# Reading an antibody interface with an SPW repeat-containing protein

The surface that the starting antibody Fv covered on its target, an SPW repeat-containing protein, had three parts: a helix presenting two serines, a following loop rich in small residues and prolines, and a separate asparagine-glycine turn. All structures and binding effects described here were computed, and none was measured.

Target: MTPTTFQKIYWFSAYYDLVVTWPYATPITLALFWSALGGAHSAFGLAPLPDLNAYATLFANFFGTVVLVWSVLRLRKNDPALARYDAVGRWLFSAWMINALLNGASPVLWGFLAIELAFAVLQSLPIREQQTD

Starting Fv: VH: EVQLQESGPSLVKPSQTLSLTCSVTGDSVLSGLWSWIRKFPGNKLEYMGYIQLLGTTYYHPSLKSRISITRDTSKNQYYLQLNSVTTEDTATYYCARYTSDYWGQGTSVTVSS VL: DIVLTQSPATLSVTPGDSVSLSCRASQSIYKYLHWYQQKSHESPRLLIKYASTLESGIPSRFSGSGSGTDFTLSINSVETEDFGMYFCQQAKRLPLTFGGGTKLEIK

Modelled complex:
């Protein structure tokens, strides 16, 4: 793909992460997100989500914090090499989402998995550059 | 410790409205998912519905036209209202926190004329 | 609706025996199954959540196993306070449903 298109994908990937993951970064915002997801479950005829215990909350808050820092770094550095590191992470997240789905996790994860796979593939593609002989 | 206590009438006439109150202590009615469950004669249990943090409710499809679950955060209570009752609504009614780890004592309600 | 079939309907045992109670779901519910005990004139008590996780305060002689459609509640060395009704409940899809129960009684 062209360098310009790759740059747009890189920025959109980082911006998407900020928008989707910032609620995870504090206990209060995580609880609100979890409740909203529970409402979506009821609308689709799915049973309520399990309560988040203290350890699950801690790890979710850590995850949200790391993703926020990583997303800000990607947006500030504007370095395509960081997209390759991000792609590796998204392939791993996709594997864990698939494992969770196989163990009966919320079907809402199919939508997030599709988005993760899309960014994983796009950020793994070669960047077309003009060569000089 | 979380404690739940049902209160309300033990006898209701057909076509009237059954109204029950669940008083919660040891936890906030906002901090969980709060349910009504009933047990019919013959040991059959039915999950009637629940209310959760954002006020979102779920009702069993067979009850959807007649049931309402509401809450009052200032009193830390939540309520069951079941309209147009028949003798088939005779049961022991329980309030419970999801995952049903805390139950009230239960209140027996008879619907007869 | 997901139908839960419990067997046997009644199980007569002597204190000290080990027993297994069965719950079978009409479709896969993964591990989204809970087990309850209800003694006469008491409210139900949660024993096992999510097929195999023992609830706090429940004796270790209780255990749960299974996934998908076939689930088992096991009681190792039944004690006199264990007699009563046992119900399974699925927590995968709405409406939430219960099994018909197994009565555990003294022989």
């Amino acid at each position: 793909m062209t360098p310009t298109t790759f740059q747009k994908i890189y920025w959109f990937s980082a911006y998407y992460d900020l928008v989707v993951t910032w609620p995870y970064a504090t206990p209060i915002t995580l609880a609100l997100f979890w409740s909203a997801l529970g409402g979506a479950h009821s609308a689709f005829g799915l049973a309520p989500l399990p309560d988040l215990n203290a350890y699950a909350t801690l790890f979710a808050n850590f995850f949200g914090t790391v993703v926020l820092v990583w997303s800000v770094l990607r947006l500030r550095k504007n370095d395509p090499a960081l997209a390759r590191y991000d792609a590796v992470g998204r392939w791993l997240f996709s594997a864990w989402m698939i494992n969770a789905l196989l163990n009966g996790a919320s079907p809402v994860l199919w939508g997030f998995l599709a988005i993760e796979l899309a960014f994983a593939v796009l950020q793994s593609l070669p960047i077309r550059e003009q060569q000089t002989d | 410790e979380v404690q739940l206590q049902e209160s309300g009438p033990s006898l209701v006439k057909p076509s009237q409205t059954l109204s029950l109150t669940c008083s919660v202590t040891g936890d906030s009615v906002l901090s969980g998912l709060w349910s009504w469950i009933r047990k019919f004669p013959g040991n059959k249990l039915e999950y009637m519905g629940y209310i959760q943090l954002l006020g979102t409710t779920y009702y069993h499809p067979s009850l959807k036209s007649r049931i309402s679950i509401t809450r009052d955060t200032s009193k830390n209570q939540y309520y069951l209202q079941l309209n147009s009752v028949t003798t088939e609504d005779t049961a022991t009614y329980y309030c419970a926190r999801y995952t049903s780890d805390y139950w009230g004592q239960g209140t027996s309600v008879t619907v007869s004329s | 609706d997901i139908v839960l079939t419990q067997s046997p309907a009644t199980l007569s045992v002597t204190p000290g025996d080990s027993v297994s109670l069965s719950c079978r779901a009409s479709q896969s519910i993964y591990k989204y199954l809970h087990w309850y005990q209800q003694k006469s004139h008491e409210s139900p008590r949660l024993l096992i959540k999510y097929a195999s996780t023992l609830e706090s305060g429940i004796p270790s002689r209780f255990s749960g196993s299974g996934s998908g459609t076939d689930f088992t509640l096991s009681i190792n060395s039944v004690e006199t306070e264990d007699f009563g009704m046992y119900f399974c409940q699925q927590a995968k899809r709405l409406p939430l449903t219960f099994g018909g129960g197994t009565k555990l009684e003294i022989k």

HC and LC mark the antibody's heavy and light chains, and residues without either label belong to the target. Numbering is sequential along each chain and follows no antibody scheme. Each candidate was built from, and compared with, the best design so far, called the parent sequence.

## HC Leu53Phe, HC Leu54Ile, LC Tyr30Arg and LC Leu94Asp

Both HC leucines rested on target Ser35, and LC Tyr30 covered Asn103 and Gly104. LC Leu94 lay along Gly45, Leu46 and Ala47, sharing a backbone hydrogen bond with Gly45.

Under these four swaps, predicted binding was severely impaired. The antibody could not be placed reliably. A charged aspartate against a nonpolar loop is one plausible cause.

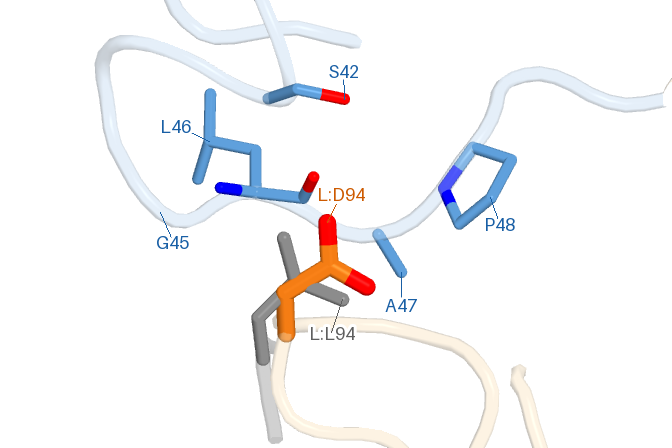
LC Leu94Asp overlaid on the parent's pose near target Ser42 and Gly45 to Pro48, with the old side chain gray, the new one orange and target residues blue. Here and below, any dashes link polar atoms that lie close in one sampled model; the discussion ignores those that don't recur across predictions.

## LC Tyr50Ile, LC Ala91Val, LC Lys92His and LC Leu94Trp

LC Tyr50 leaned on target Pro50, LC Ala91 grazed Ala47, and LC Leu94 lined the loop. LC Lys92 hydrogen-bonded to the backbones of Ala47 and Gly104.

Given these swaps, the candidate was expected to fall far short of the parent sequence. No dependable pose emerged. The bulkier valine and tryptophan may have crowded the closely paired backbones.

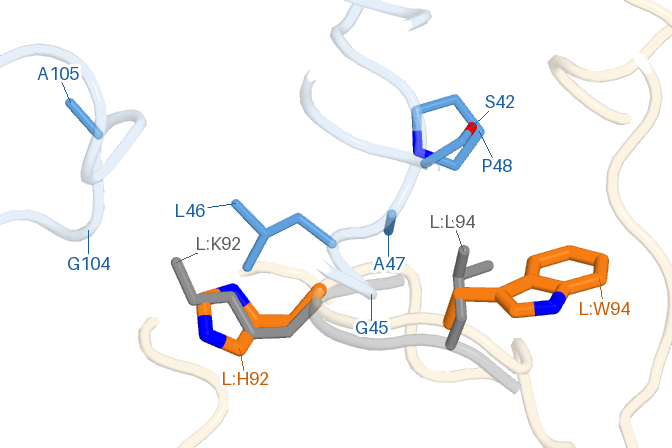
LC Leu94Trp and LC Lys92His overlaid on the parent's pose near target Gly45 to Pro48 and Gly104.

## HC Leu54Pro and HC Tyr98Gly

HC Leu54 touched target Ser35, while HC Tyr98 sat against Pro48.

Versus the parent sequence, predicted binding was weaker. The new contacts were uncertain, but proline restricts a backbone and glycine offers no side chain, so either could have unsettled the fit.

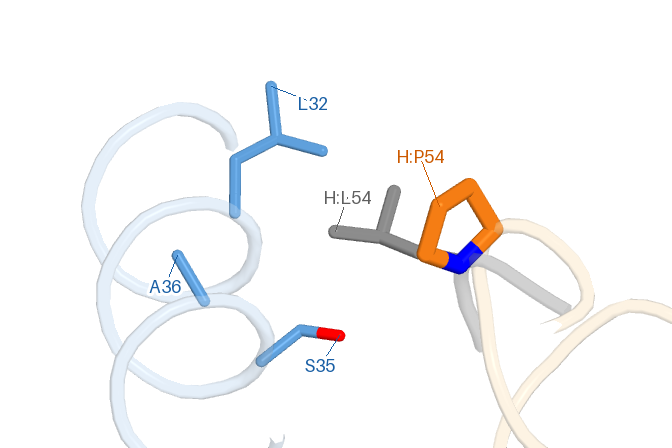
HC Leu54Pro overlaid on the parent's pose near target Leu32, Ser35 and Ala36.

## HC Tyr50Phe and HC Tyr98Ser

Both tyrosines pressed on target Pro48, and HC Tyr50 also hydrogen-bonded to Ser42.

This pair probably impaired binding, according to the prediction. Phenylalanine kept the Pro48 contact without the hydrogen bond, serine only brushed Asp51, and LC Tyr50 left Pro50. Aromatic rings stack well on prolines, so reduced proline coverage is a likely cost.

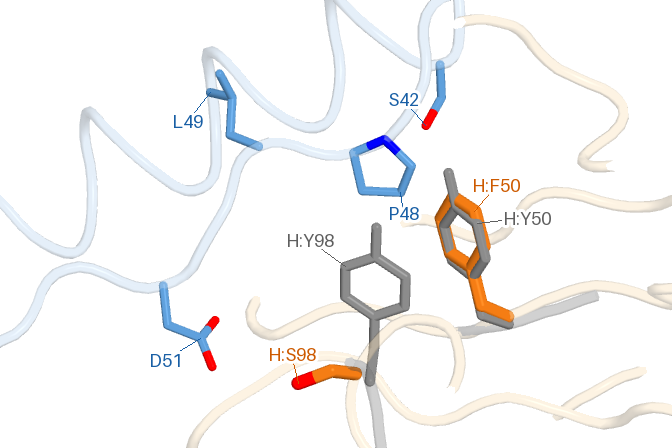
HC Tyr50Phe and HC Tyr98Ser with target Ser42, Pro48, Leu49 and Asp51.

## HC Val29Ile and LC Tyr30Arg

HC Val29 had no lasting contact, whereas LC Tyr30 lay over target Asn103 and Gly104.

Set against the parent sequence, the modelled affinity came out behind. Isoleucine likewise made no stable contact, and arginine traded the ring's packing for a hydrogen bond to the Leu102 backbone. HC Tyr98 gained a bond to the Pro48 backbone, while LC Tyr50 lost Pro50. The added bonds apparently did not repay the lost packing.

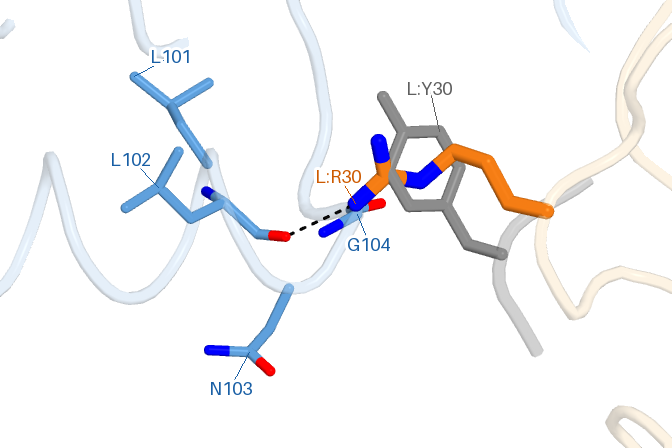
LC Tyr30Arg with target Leu101 to Gly104.

## HC Tyr50Phe, HC Leu53Met, LC Tyr50Trp and LC Leu94Val

HC Tyr50 bridged target Ser42 and Pro48, and HC Leu53 met Ser35. LC Tyr50 touched Pro50, while LC Leu94 covered Gly45 to Ala47.

Binding under these swaps was predicted to be impaired. Although each was chemically conservative, the resulting pose was too uncertain to explain the loss.

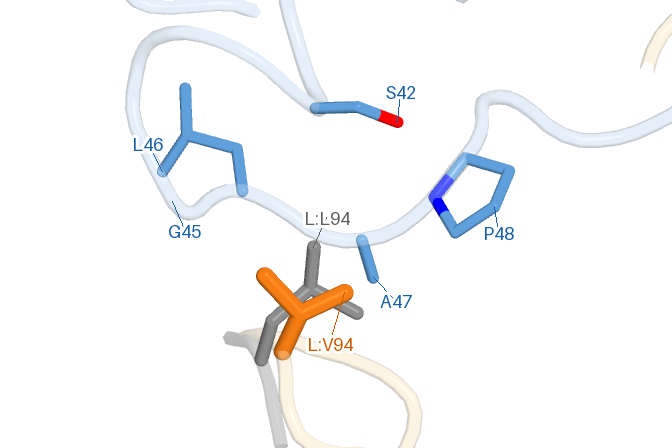
LC Leu94Val with target Ser42 and Gly45 to Pro48.

## HC Tyr98Val and LC Tyr50Asp

Each tyrosine faced a target proline, HC Tyr98 at Pro48 and LC Tyr50 at Pro50.

Given both swaps, binding was expected to fall well below that of the parent sequence. No placement was convincing. Removing two rings may have left the loop's prolines poorly covered.

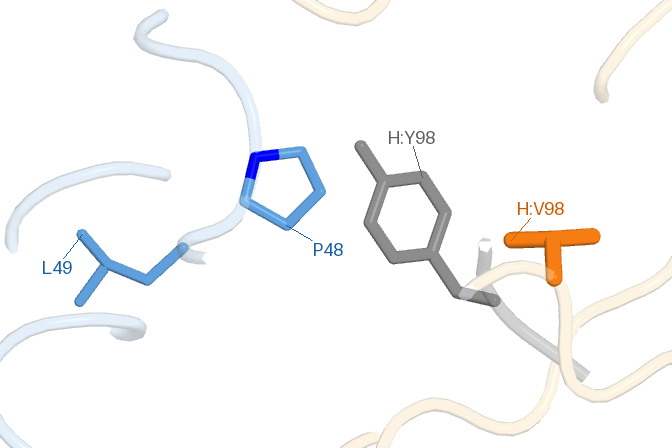
HC Tyr98Val with target Pro48 and Leu49.

## HC Gln52Leu, HC Leu53Phe, LC Tyr32Leu and LC Leu94Tyr

HC Gln52 skimmed the target helix, HC Leu53 touched Ser35, and LC Leu94 lined the loop. LC Tyr32 rested on Gly104 and hydrogen-bonded to its backbone.

Compared with the parent sequence, computed binding was much weaker. New contacts could not be assigned. Leucine cannot replace a tyrosine's side-chain hydrogen bond, one of several possible penalties.

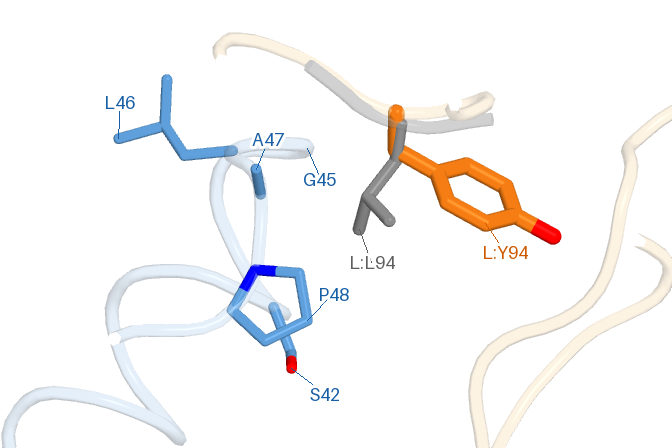
LC Leu94Tyr with target Ser42 and Gly45 to Pro48.

## HC Tyr98Asn and LC Tyr30Arg

HC Tyr98 covered target Pro48, and LC Tyr30 covered Asn103 and Gly104.

Together the swaps probably impaired binding, by a large predicted margin. The pose was unresolved, perhaps because polar side chains replaced flat packing surfaces at two separate sites.

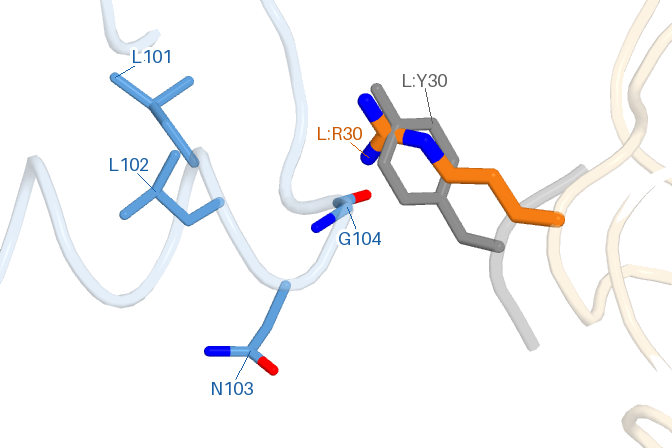
LC Tyr30Arg beside target Leu101 to Gly104.

## HC Leu33Ala, HC Tyr50Met, LC Tyr30Asn and LC Arg93Lys

HC Leu33 and HC Tyr50 both met target Pro48, the latter also bonding to Ser42. LC Tyr30 lay on the turn, and LC Arg93 grazed Gly45 to Ala47.

The computed affinity came out far behind that of the parent sequence. No trustworthy pose remained, though smaller side chains plausibly thinned the packing around Pro48 and the turn.

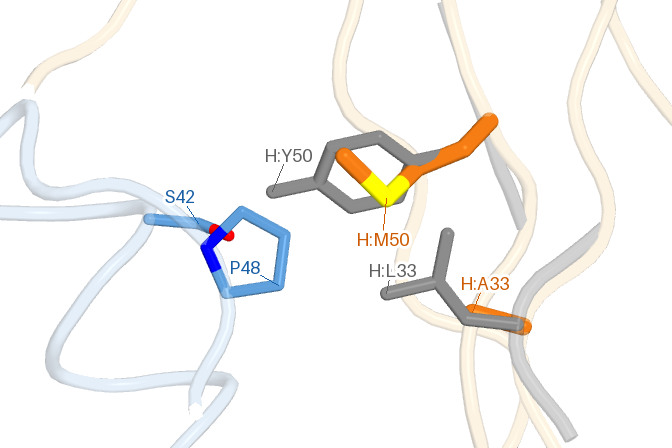
HC Tyr50Met and HC Leu33Ala overlaid on the parent's pose near target Ser42 and Pro48.

## HC Ser31Asn, HC Gln52Leu, LC Tyr30Ser and LC Leu94Tyr

HC Ser31 had no persistent contact, and HC Gln52 lightly touched the target helix. LC Tyr30 and LC Leu94 covered the turn and loop, respectively.

Under this combination, modelled binding was greatly impaired, with no clear placement. Serine may have been too small for the turn, or tyrosine too large for the loop.

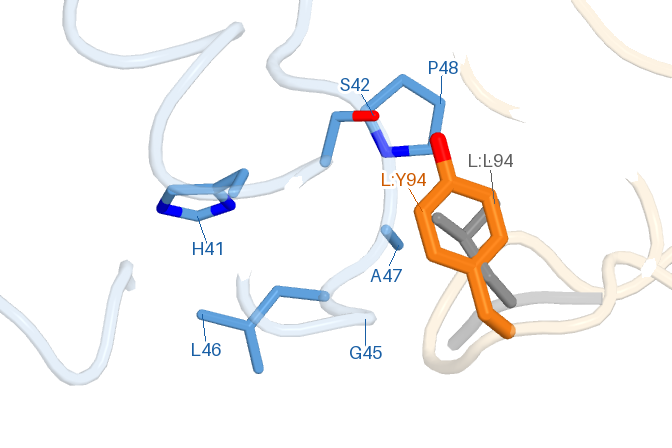
LC Leu94Tyr with target His41, Ser42 and Gly45 to Pro48.

## HC Leu54Met and HC Tyr98Arg

HC Leu54 rested against target Ser35, and HC Tyr98 against Pro48.

Given this pair, the candidate was expected to bind less well than the parent sequence. Methionine only grazed Ser35, while arginine left Pro48 for a salt bridge with Asp51. Charges must shed water to pair, so the bridge may have been worth less than the packing it replaced.

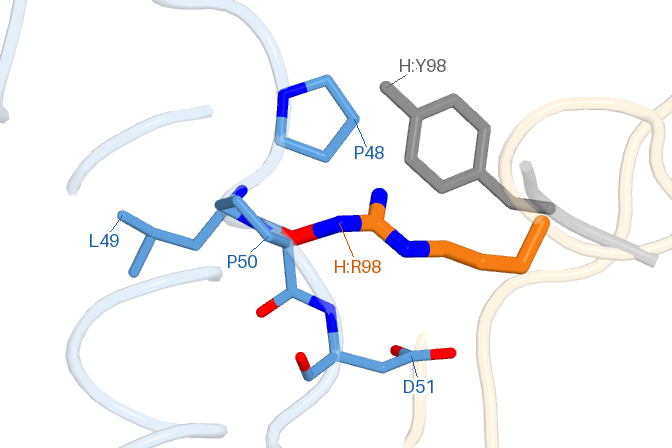
HC Tyr98Arg with target Pro48 to Asp51.

## LC Lys92Arg and LC Arg93Met

LC Lys92 bonded to the backbones of target Ala47 and Gly104, while LC Arg93 merely brushed Gly45 to Ala47.

Versus the parent sequence, predicted binding was stronger, and both swaps were carried forward. LC Arg92 kept both hydrogen bonds and added packing against Gly104 and Pro107. LC Met93 settled onto Leu46, a natural partner for a flexible nonpolar side chain. The pair probably helped by adding contact while preserving existing bonds.

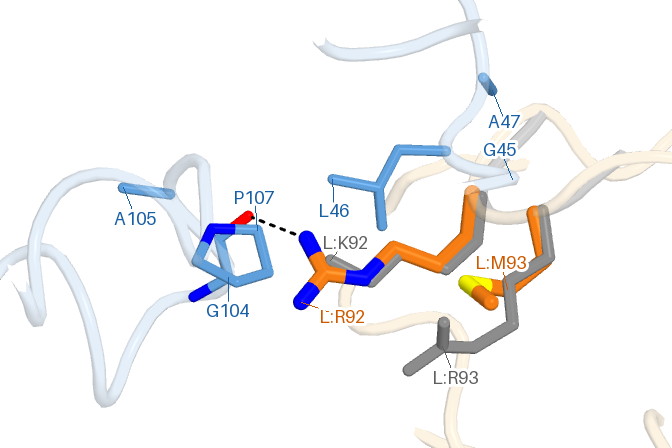
LC Lys92Arg and LC Arg93Met with target Gly45 to Ala47, Gly104 and Pro107.

## HC Tyr50Met, HC Leu53Val, LC Tyr30Trp and LC Ala91Ser

In the new parent sequence, HC Tyr50 engaged target Ser42 and Pro48, and HC Leu53 touched Ser35. LC Tyr30 covered the turn, and LC Ala91 grazed Ala47.

These swaps probably made little difference to predicted binding and were not kept. Methionine lost the Ser42 bond, but otherwise all four positions retained their contacts, and tryptophan added a bond to the Leu102 backbone. HC Gln52 bonded to Ser42 and HC Tyr98 to the Pro48 backbone, while LC Arg92 lost its Gly104 packing. Gains and losses seemingly cancelled.

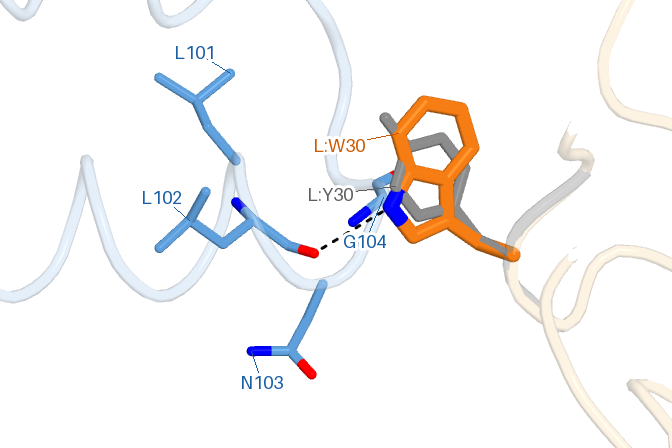
LC Tyr30Trp with target Leu101 to Gly104.

## LC Tyr32His and LC Leu94His

LC Tyr32 covered and bonded to target Gly104. LC Leu94 now touched Ser42 as well as Gly45 to Ala47.

Set against the parent sequence, the predicted affinity came out behind. LC His32 kept its bond but lost its packing. LC His94 added a bond to the Leu46 backbone and ceded Ala47 to LC Leu96, while LC Met93 lost Leu46. Polar histidines may have suited these surfaces less well.

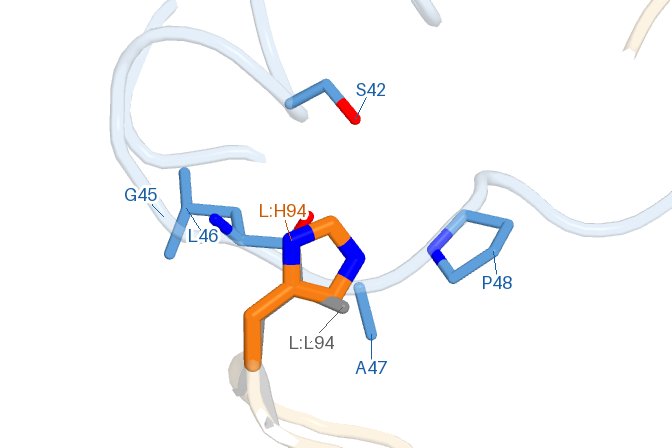
LC Leu94His with target Ser42 and Gly45 to Pro48.

## HC Tyr50Trp, HC Tyr98Pro, LC Tyr50Gly and LC Leu94Phe

The HC tyrosines met target Pro48, with HC Tyr50 also bonding to Ser42. LC Tyr50 met Pro50, and LC Leu94 spanned Ser42 and the loop.

Binding under these swaps was computed to be impaired. Tryptophan kept only Pro48, proline and glycine made no lasting contact, and phenylalanine lost Ser42 and Ala47. HC Tyr58 reached Ser42 and HC Arg97 formed a salt bridge with Asp51, apparently too little compensation.

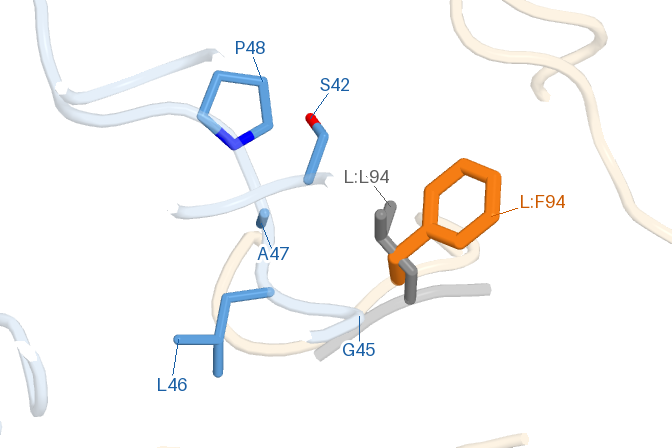
LC Leu94Phe with target Ser42 and Gly45 to Pro48.

## HC Leu30Thr, HC Tyr50Thr, HC Gln52Asn and HC Leu53Gln

HC Leu30 had no stable contact, and HC Tyr50 engaged target Ser42 and Pro48. HC Gln52 skimmed Gly38, Gly39 and Ser42, while HC Leu53 rested on Ser35.

Given these swaps, the candidate was expected to surpass the parent sequence in binding, and all four were kept. HC Thr30 still lacked a stable contact, and HC Thr50 retained Pro48. HC Asn52 hydrogen-bonded to the Ser35 backbone, and HC Gln53 to Ser35 and Asp51.

Nearby, the HC Thr57 backbone bonded to Ser42, and HC Tyr58 covered Gly38 and bonded to its backbone. HC Leu33 lost Pro48, LC Tyr50 lost Pro50, and LC Leu94 lost Ala47. The smaller HC Thr50 may have let this antibody loop approach the helix, where the amides found polar partners, but no swap was tested alone.

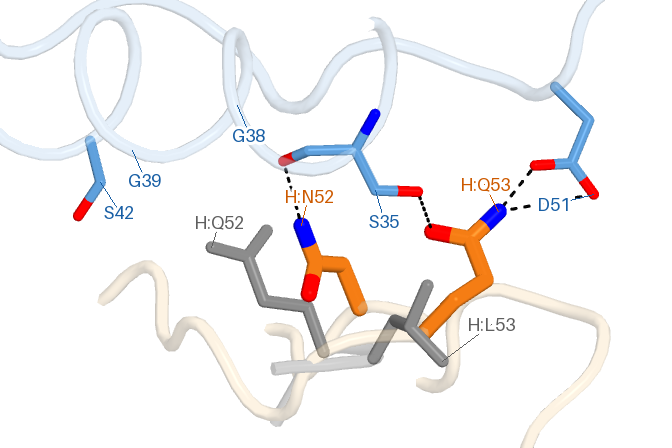
HC Leu53Gln and HC Gln52Asn with target Ser35, Gly38, Gly39, Ser42 and Asp51.

## The resulting design

The best design combined LC Lys92Arg and LC Arg93Met with HC Leu30Thr, HC Tyr50Thr, HC Gln52Asn and HC Leu53Gln. It was predicted to bind far better than the start, with moderate confidence in its interface.

Final Fv: VH: EVQLQESGPSLVKPSQTLSLTCSVTGDSVTSGLWSWIRKFPGNKLEYMGTINQLGTTYYHPSLKSRISITRDTSKNQYYLQLNSVTTEDTATYYCARYTSDYWGQGTSVTVSS VL: DIVLTQSPATLSVTPGDSVSLSCRASQSIYKYLHWYQQKSHESPRLLIKYASTLESGIPSRFSGSGSGTDFTLSINSVETEDFGMYFCQQARMLPLTFGGGTKLEIK

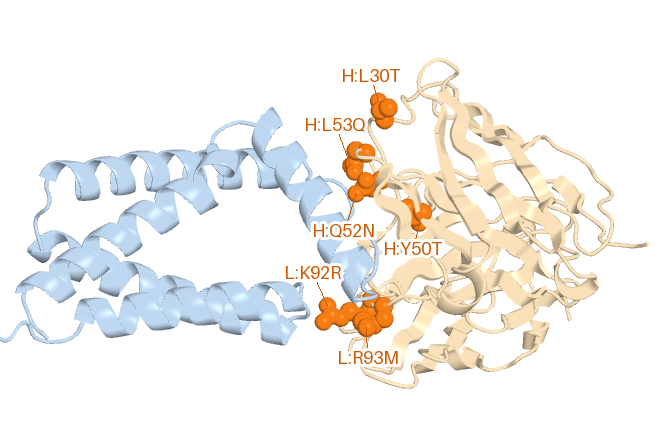
The final complex, with the target pale blue, the binder pale orange and side chains that differ from the start as orange spheres.

## What this target wants from a binder

Along the target loop, the predictions favored backbone hydrogen bonds from LC Arg92 and LC Leu94, surrounded by nonpolar packing from LC Met93, LC Leu94 and LC Leu96. They also favored the ring of HC Tyr98 against Pro48 and Pro50. At the turn, they favored aromatic side chains at LC positions 30 and 32, with LC Tyr32 and LC Arg92 bonding to the Gly104 backbone. Toward the helix, they favored polar HC Asn52 and HC Gln53 alongside a small HC Thr50, supported by HC Leu54, HC Thr57 and HC Tyr58.

The predictions disfavored every candidate that replaced HC Tyr98 or LC Leu94, although those swaps always came with others. They also argued against giving up aromatic packing on Pro48 or the turn for a lone salt bridge or hydrogen bond.